# A nanobody against a Rhodopseudomonas YCII-related protein

A helical glutamate lies amid the tryptophans, methionines and valines of this site on a YCII-related domain-containing protein from Rhodopseudomonas. The starting nanobody meets it with both CDR1 and CDR2, while CDR3 forms a salt bridge to another glutamate nearby. Every complex described here is a computed model, and every binding outcome is a prediction drawn from such models rather than a measurement.

Target sequence: MTDATKQKFLVLYLIPAAVVADWVKTDPAIREPEEQKMQAAWGKWMGEHAAMIVGTEVGGKTKRITASGVSDISNDIMLYSFVEAQSHEAAALAFKDHPHLQIPQSSIEVMLVKPMGGM

Starting nanobody: DVQLVESGGGLVQPGGSLRLSCAASESFIFFLSIAWYRQGPGEQRELVAVISMFDATDYADSVKGRFTISRDNAKNMVYLLMSNLRPEDTAVYYCNRRESSPWGQGTQVTVSS

Folding the sequences together gives this model.
Amino acid sequence: MTDATKQKFLVLYLIPAAVVADWVKTDPAIREPEEQKMQAAWGKWMGEHAAMIVGTEVGGKTKRITASGVSDISNDIMLYSFVEAQSHEAAALAFKDHPHLQIPQSSIEVMLVKPMGGM
Amino acid sequence: DVQLVESGGGLVQPGGSLRLSCAASESFIFFLSIAWYRQGPGEQRELVAVISMFDATDYADSVKGRFTISRDNAKNMVYLLMSNLRPEDTAVYYCNRRESSPWGQGTQVTVSS
């Protein structure tokens, strides 16, 4: 009936910051059709995989904190999802054809996550 | 077909600030590039700032460091925060996907001493 042993994963959608910076400078006539195509492909993929997806949020402005202070940075994390699946391999295979991977130099990392402390 | 509506213009003193708004008719604008343009009296329309998917931004040299483009995906809004305004920034401001797309009515910004 229910999935008694589902595992939870943090999914990171990665693109080098420089690739994103170059995209904004691309001729709008080339850029706009590709952006609409990406939007449609994401919508389709999300609908087909809705049952496994717990949530998805877009990364934004980032502050980095070290012992020497606080700075503004860019990292390679564009979006993240939390997902549930029967196994790590099953979670990874679900993303094999994800539209994010159509972006040059992109990758997706599927990381098993567990509670930090016992209750 | 995305419709874009500009607002937030007004009269402001030199050195002042103003935030323009661009309301989009569609959800999920995160993947779409939206840009601000301006047209001063007797001038051609020029690109001011652009925000693309993954919130990458670019600016015209004349406004870099003074203007900030941003977006709020939940509200389907794109903003242009203009700081340290100068008389030369006086123009009608438009938001659009690209130059060949239909233009809205724009929003007037007037910077006068």

Numbering runs sequentially along each chain and follows no antibody scheme. Each round makes replacements in the working design, the best binder so far, and is compared with it.

## The nonpolar side chains of CDR1

Round 1 replaces F with M at position 31, where the ring rests against target M38, Q39 and W42. Predicted binding is about the same, and F31 stays. Methionine reaches the same residues, which suggests that a flexible nonpolar chain can cover this helical patch about as well as a ring.

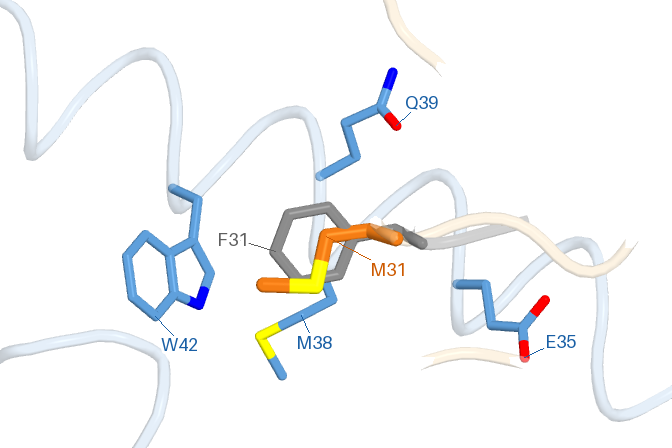
F to M at position 31, with the old side chain in gray, the new in orange, and target E35, M38, Q39 and W42 in blue. The close-ups each come from a single predicted structure, whose polar contacts are dashed; the text goes by what most predictions agree on, which may be fewer bonds.

Round 2 tries F to M at position 30, which touches V58 on a target strand. The variant is predicted to bind worse and is dropped. M30 still meets V58, but binder L32 loses target Q36. A rigid ring may hold this stretch of loop in place more effectively.

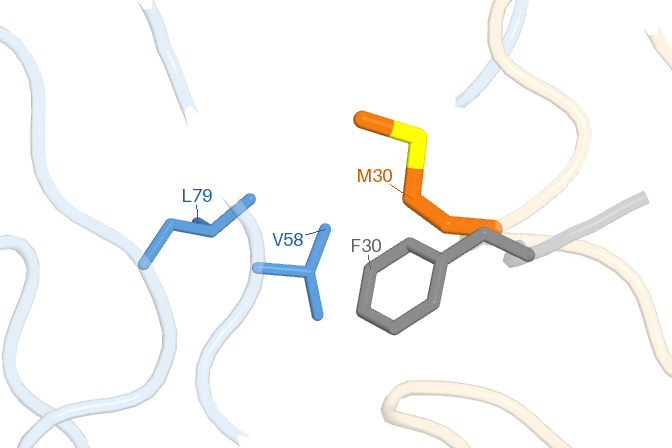
F to M at position 30, beside target V58 and L79.

Round 3 changes L to I at position 32, which lies against target E35 and Q36. Little change in binding is expected, so L32 remains. Isoleucine keeps those contacts and adds target Q39. Either shape seems able to cover the carbon stems of these polar side chains.

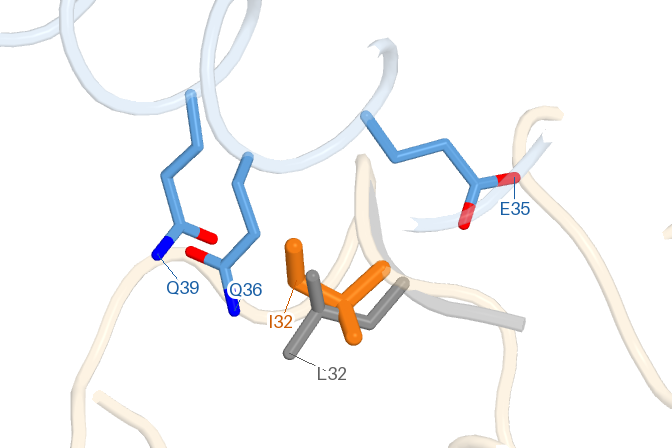
L to I at position 32, with target E35, Q36 and Q39.

## The edge of CDR2

Round 4 takes D to L at position 58, where aspartate lies against target V24 and K25. The result is a poorer predicted binder, and D58 is kept. Leucine makes no lasting target contact and binder L32 loses target Q36, although binder S52 and R97 gain hydrogen bonds to target R31 and Q36, respectively. A short acidic side chain may suit the neighborhood of K25, even without a modeled salt bridge.

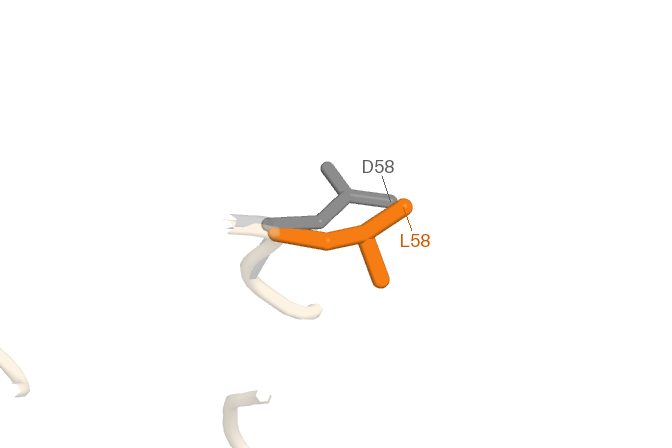
D to L at position 58, with the old binder laid onto the new pose and no target residue near enough to draw.

Round 5 tests D to Y at position 58, again replacing the aspartate beside target V24 and K25. This is expected to hurt binding severely and is discarded. The model yields no reliable placement, so there are no new contacts to interpret. Added bulk or lost charge could be responsible.

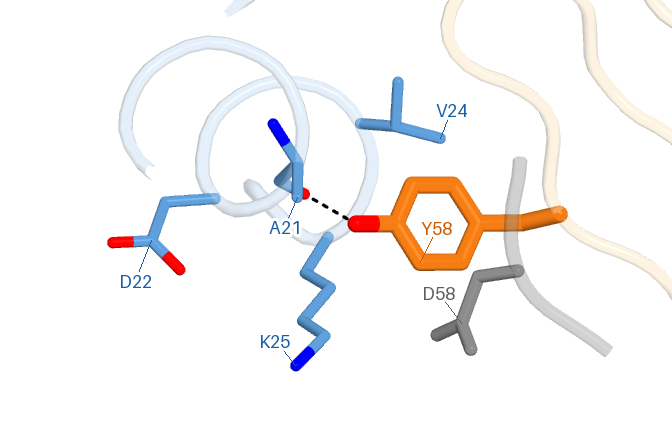
D to Y at position 58, near target A21, D22, V24 and K25.

## The CDR2 pocket and the polar center

Round 6 combines F to Q at position 31, S to G at position 52 and F to L at position 54. F31 covers target M38, Q39 and W42, S52 touches V24, and F54 sits in a nonpolar pocket of I15, V20, M78, L79 and I103. The combination is predicted to bind worse and is set aside.

The nanobody shifts. Q31 trades target Q39 for M78, G52 hardly reaches V24, and L54 retains only V20 and M78. Binder I29 and F30 gain contacts, while L32 loses target Q36. An underfilled pocket is plausible, but the replacements cannot be judged separately here.

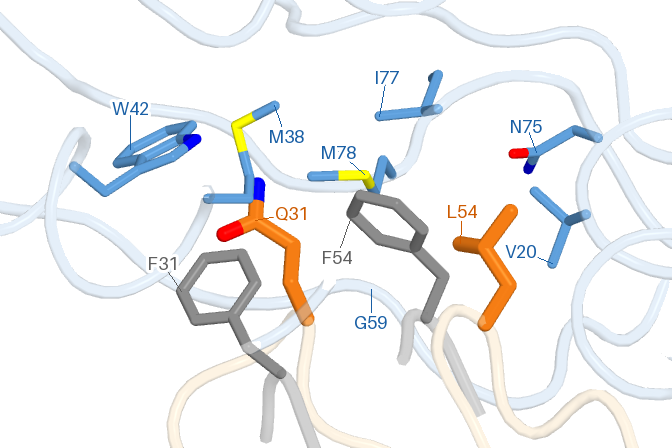
F to L at position 54 and F to Q at position 31, with target residues including V20, M38, W42 and M78.

Round 7 changes F to W at position 54, among target I15, V20, M78, L79 and I103. The variant is a better predicted binder and becomes the working design. W54 gains target W23 and gives up L79, which binder F30 picks up. Binder F28 also gains packing and a backbone hydrogen bond with target Q39. The larger ring probably fills the pocket more fully and may help CDR1 settle.

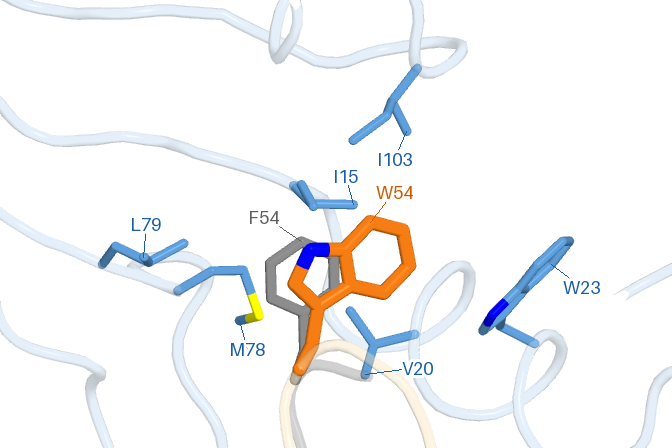
F to W at position 54, among target I15, V20, W23, M78, L79 and I103.

Round 8 makes the replacement S to A at position 33 in CDR1. The serine hydrogen-bonds to target R31 and E35, and a backbone hydrogen bond also links it to E35. The design is predicted to bind far worse, so S33 stays. No dependable complex emerges. Since alanine lacks only the hydroxyl, that group's bonds to the charged pair likely anchor the nanobody.

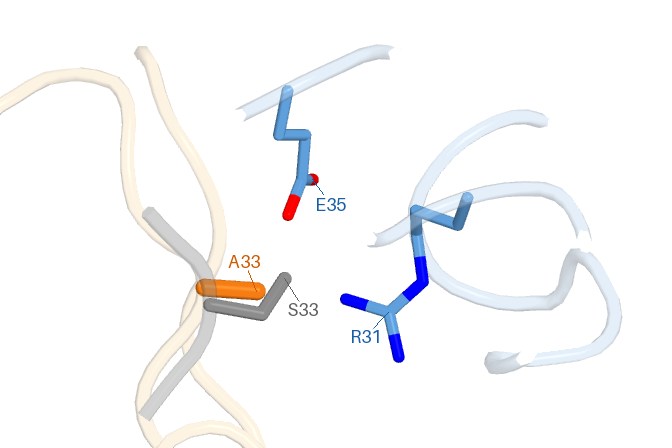
S to A at position 33, facing target R31 and E35.

## Contacts along the target helices

Round 9 joins F to Y at position 31, S to G at position 52 and R to K at position 98. F31 meets target M38, Q39 and W42, S52 meets V24, and R98 in CDR3 forms a salt bridge with E32. Together they give a much poorer predicted binder, and none is kept.

In a shifted complex, Y31 holds only W42, G52 just grazes V24, and K98 touches E32 without the salt bridge. Binder F28 loses target Q39, and L32 loses Q36. Tyrosine's hydroxyl may fit poorly, though any of the replacements could contribute.

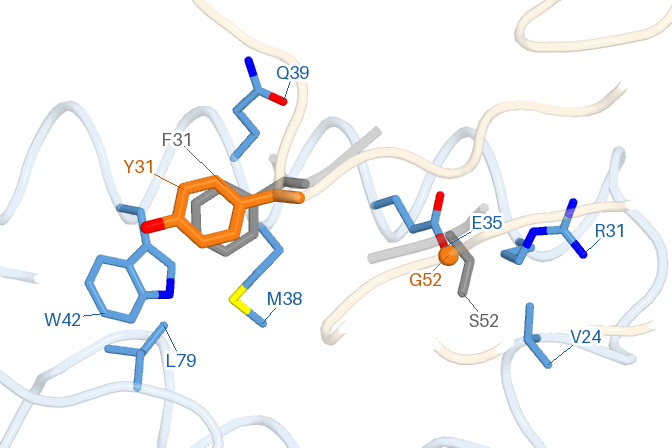
F to Y at position 31 and S to G at position 52, with target residues including V24, M38, Q39 and W42.

Round 10 isolates S to G at position 52, next to target V24. The replacement is expected to hurt and is not retained. Glycine scarcely contacts V24, and neighboring binder M53 loses its backbone hydrogen bond with target E35 and its packing against E35 and M38. Binder D58 does gain target K25. Removing the side chain probably leaves a gap and loosens CDR2.

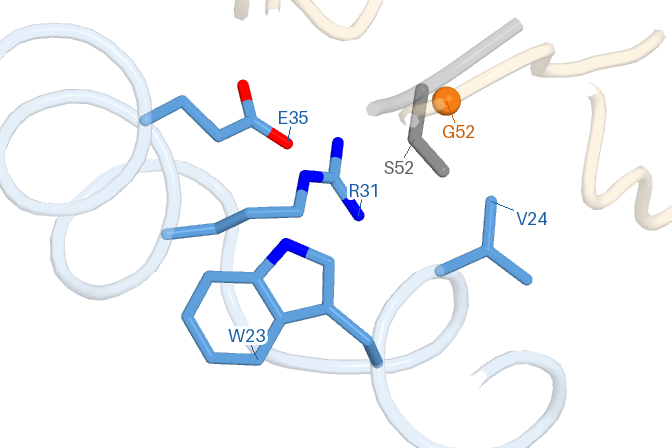
S to G at position 52, with target W23, V24, R31 and E35.

Round 11 turns F to N at position 28 in CDR1. F28 lies along target Q39, W42, G43 and M46, with a backbone hydrogen bond to Q39. This variant is predicted to bind worse, leaving the working design unchanged. Asparagine keeps only the backbone bond, and binder L32 loses target Q36 and Q39. A polar amide may be a poor match for this largely nonpolar helix face.

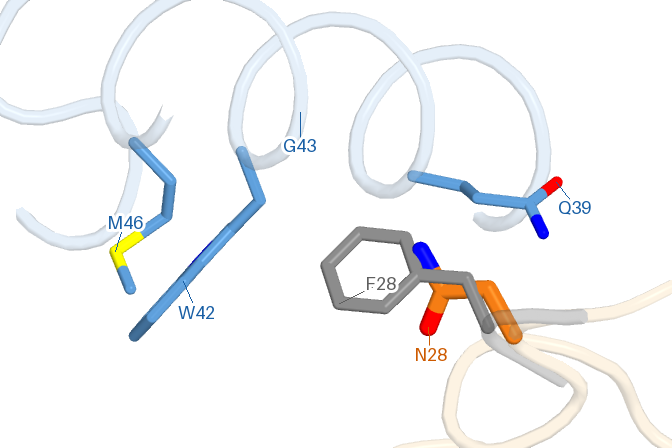
F to N at position 28, along target Q39, W42, G43 and M46.

Round 12 brings together F to L at position 28, S to A at position 52 and R to T at position 98. F28 covers that same helix face, S52 touches target V24, and R98 pairs with target E32. The set is expected to help, and all three enter the working design.

L28 only brushes target Q39 and G43, while binder S27 gains a backbone hydrogen bond with Q39. A52 keeps V24, and T98 lies against E32 without a salt bridge. These contacts do not readily explain the gain, and no single replacement can be credited.

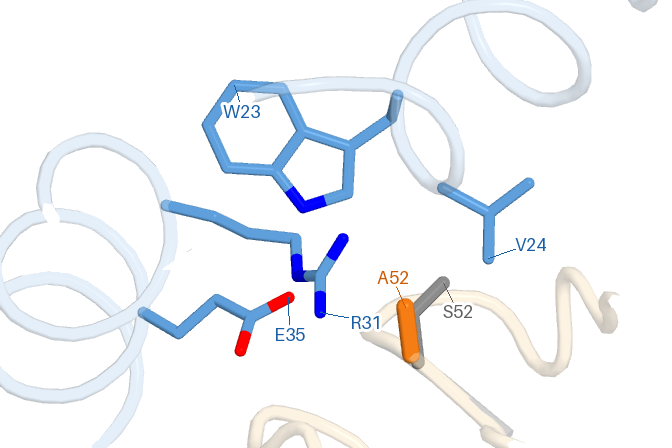
S to A at position 52, with target W23, V24, R31 and E35.

## Across CDR2 and CDR1

Round 13 changes T to N at position 57, which only skims target V24. Predicted binding is essentially unchanged, and T57 remains. Asparagine is just as peripheral, which probably explains the tolerance.

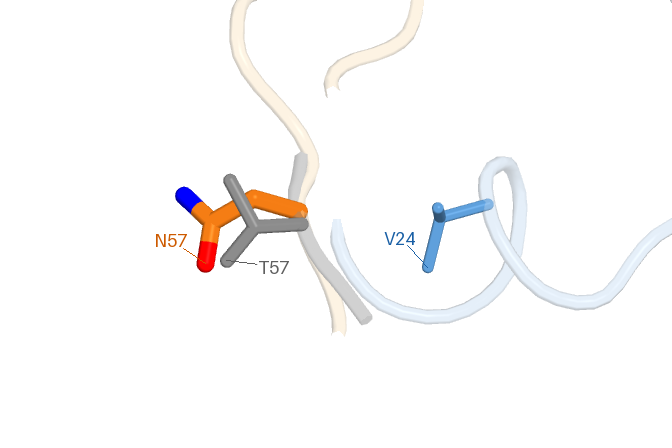
T to N at position 57, near target V24.

Round 14 tries W to I at position 54, where the indole contacts target I15, V20, W23, M78 and I103. A poorer predicted binder results, so W54 stays. Isoleucine reaches just V20, G60 and M78. Binder F30 and F31 gain target M78 and binder R97 bonds to the backbone of target E32, but M53 loses target E35 and L32 loses Q36. The smaller side chain probably cannot span the pocket.

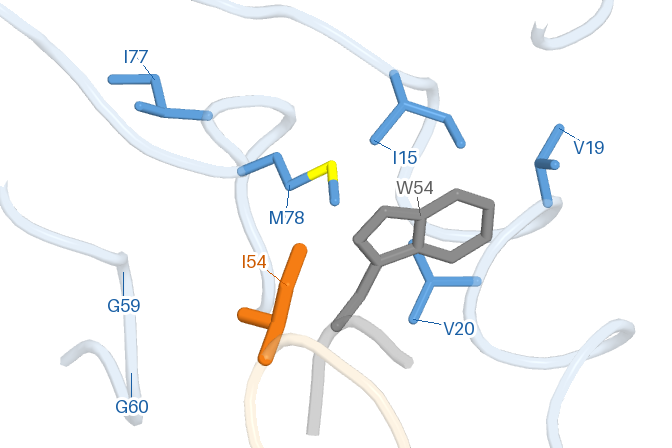
W to I at position 54, with target residues including I15, V20, G60 and M78.

Round 15 combines S to E at position 27, F to T at position 31 and T to N at position 57. S27 has a backbone hydrogen bond with target Q39, F31 covers M38, Q39 and W42, and T57 grazes V24. The variant is predicted to bind worse and is dropped.

E27 and N57 preserve the earlier contacts. T31 hydrogen-bonds to the target backbone at E35 and Q39 but loses W42, which binder F30 now touches. Losing the ring is a plausible cause, since N57 alone is neutral, but an effect of E27 cannot be excluded.

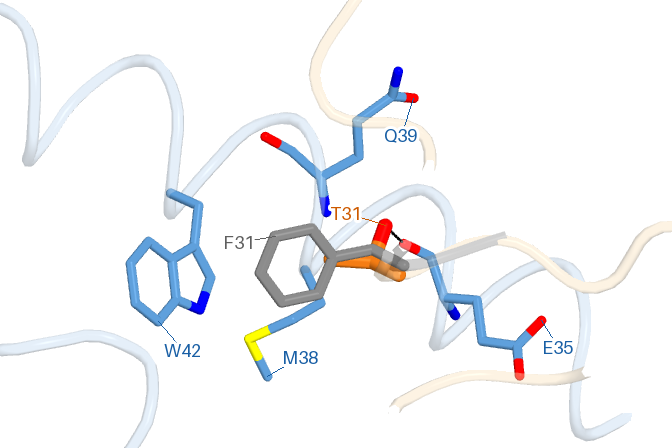
F to T at position 31, with target E35, M38, Q39 and W42.

Round 16 takes A to P at position 56, which rests on target V20 and V24. This design is predicted to bind better, and P56 is carried forward. Proline meets the same valines, while binder F30 gains target M78. Its ring may stiffen CDR2 in a shape that suits the site.

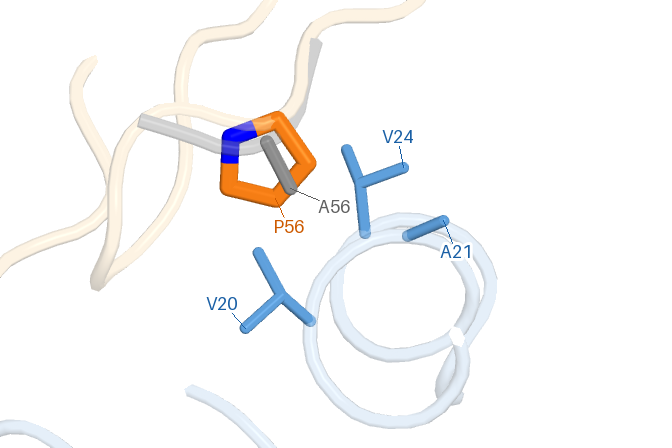
A to P at position 56, beside target V20, A21 and V24.

Round 17 changes F to V at position 30, where the ring now spans target V58, M78 and L79. The replacement is expected to hurt, and F30 is retained. Valine reaches only V58, and binder W54 exchanges target I15, V20 and W23 for W42 and L79. F30 may therefore both cover the strands and help orient W54.

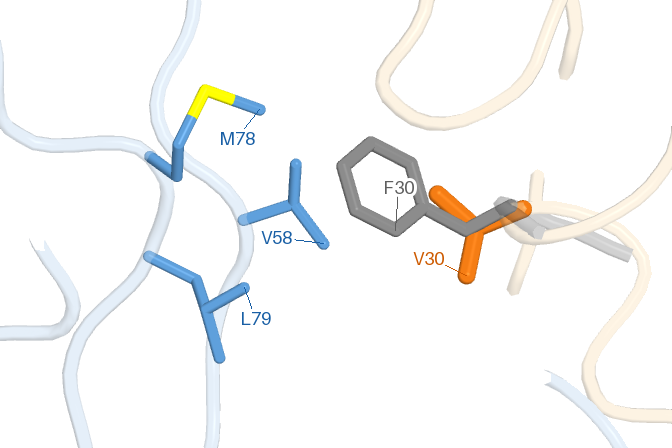
F to V at position 30, with target V58, M78 and L79.

## The whole interface

The best design overall comes from round 16 and is predicted to bind far better than the start, with a confidently modeled interface. Its new residues are L28, A52, W54, P56 and T98.

Final nanobody: DVQLVESGGGLVQPGGSLRLSCAASESLIFFLSIAWYRQGPGEQRELVAVIAMWDPTDYADSVKGRFTISRDNAKNMVYLLMSNLRPEDTAVYYCNRTESSPWGQGTQVTVSS

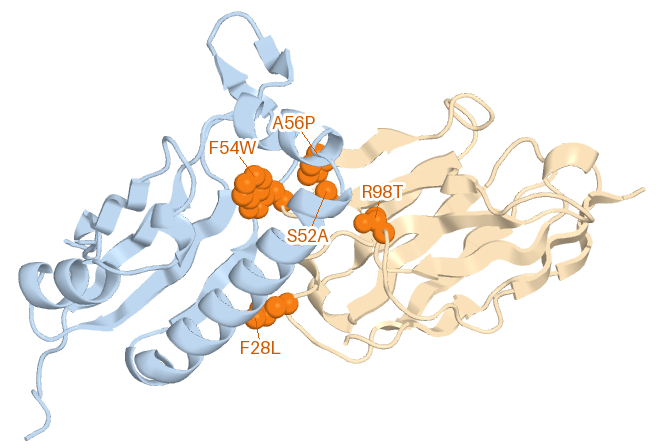
The final complex, with the target in pale blue, the binder in pale orange and side chains that differ from the start as orange spheres.

The predictions favor broad nonpolar packing around a small polar anchor. On the binder, that means tryptophan at position 54 for the pocket around target V20, W23 and M78, and phenylalanine at 30 for the strands. Position 31 accepts phenylalanine or methionine against target M38 and W42, and position 32 accepts leucine or isoleucine. Serine at 33 supplies the hydroxyl for target R31 and E35.

Around target V24, the predictions favor alanine or serine at binder position 52, proline at 56 and aspartate at 58. Neither the ring at 28 nor the salt bridge from 98 appears essential in the final combination. The replacements to avoid are smaller side chains at 30 or 54, loss of the hydroxyl at 33, glycine at 52, asparagine at 28, and leucine or tyrosine at 58.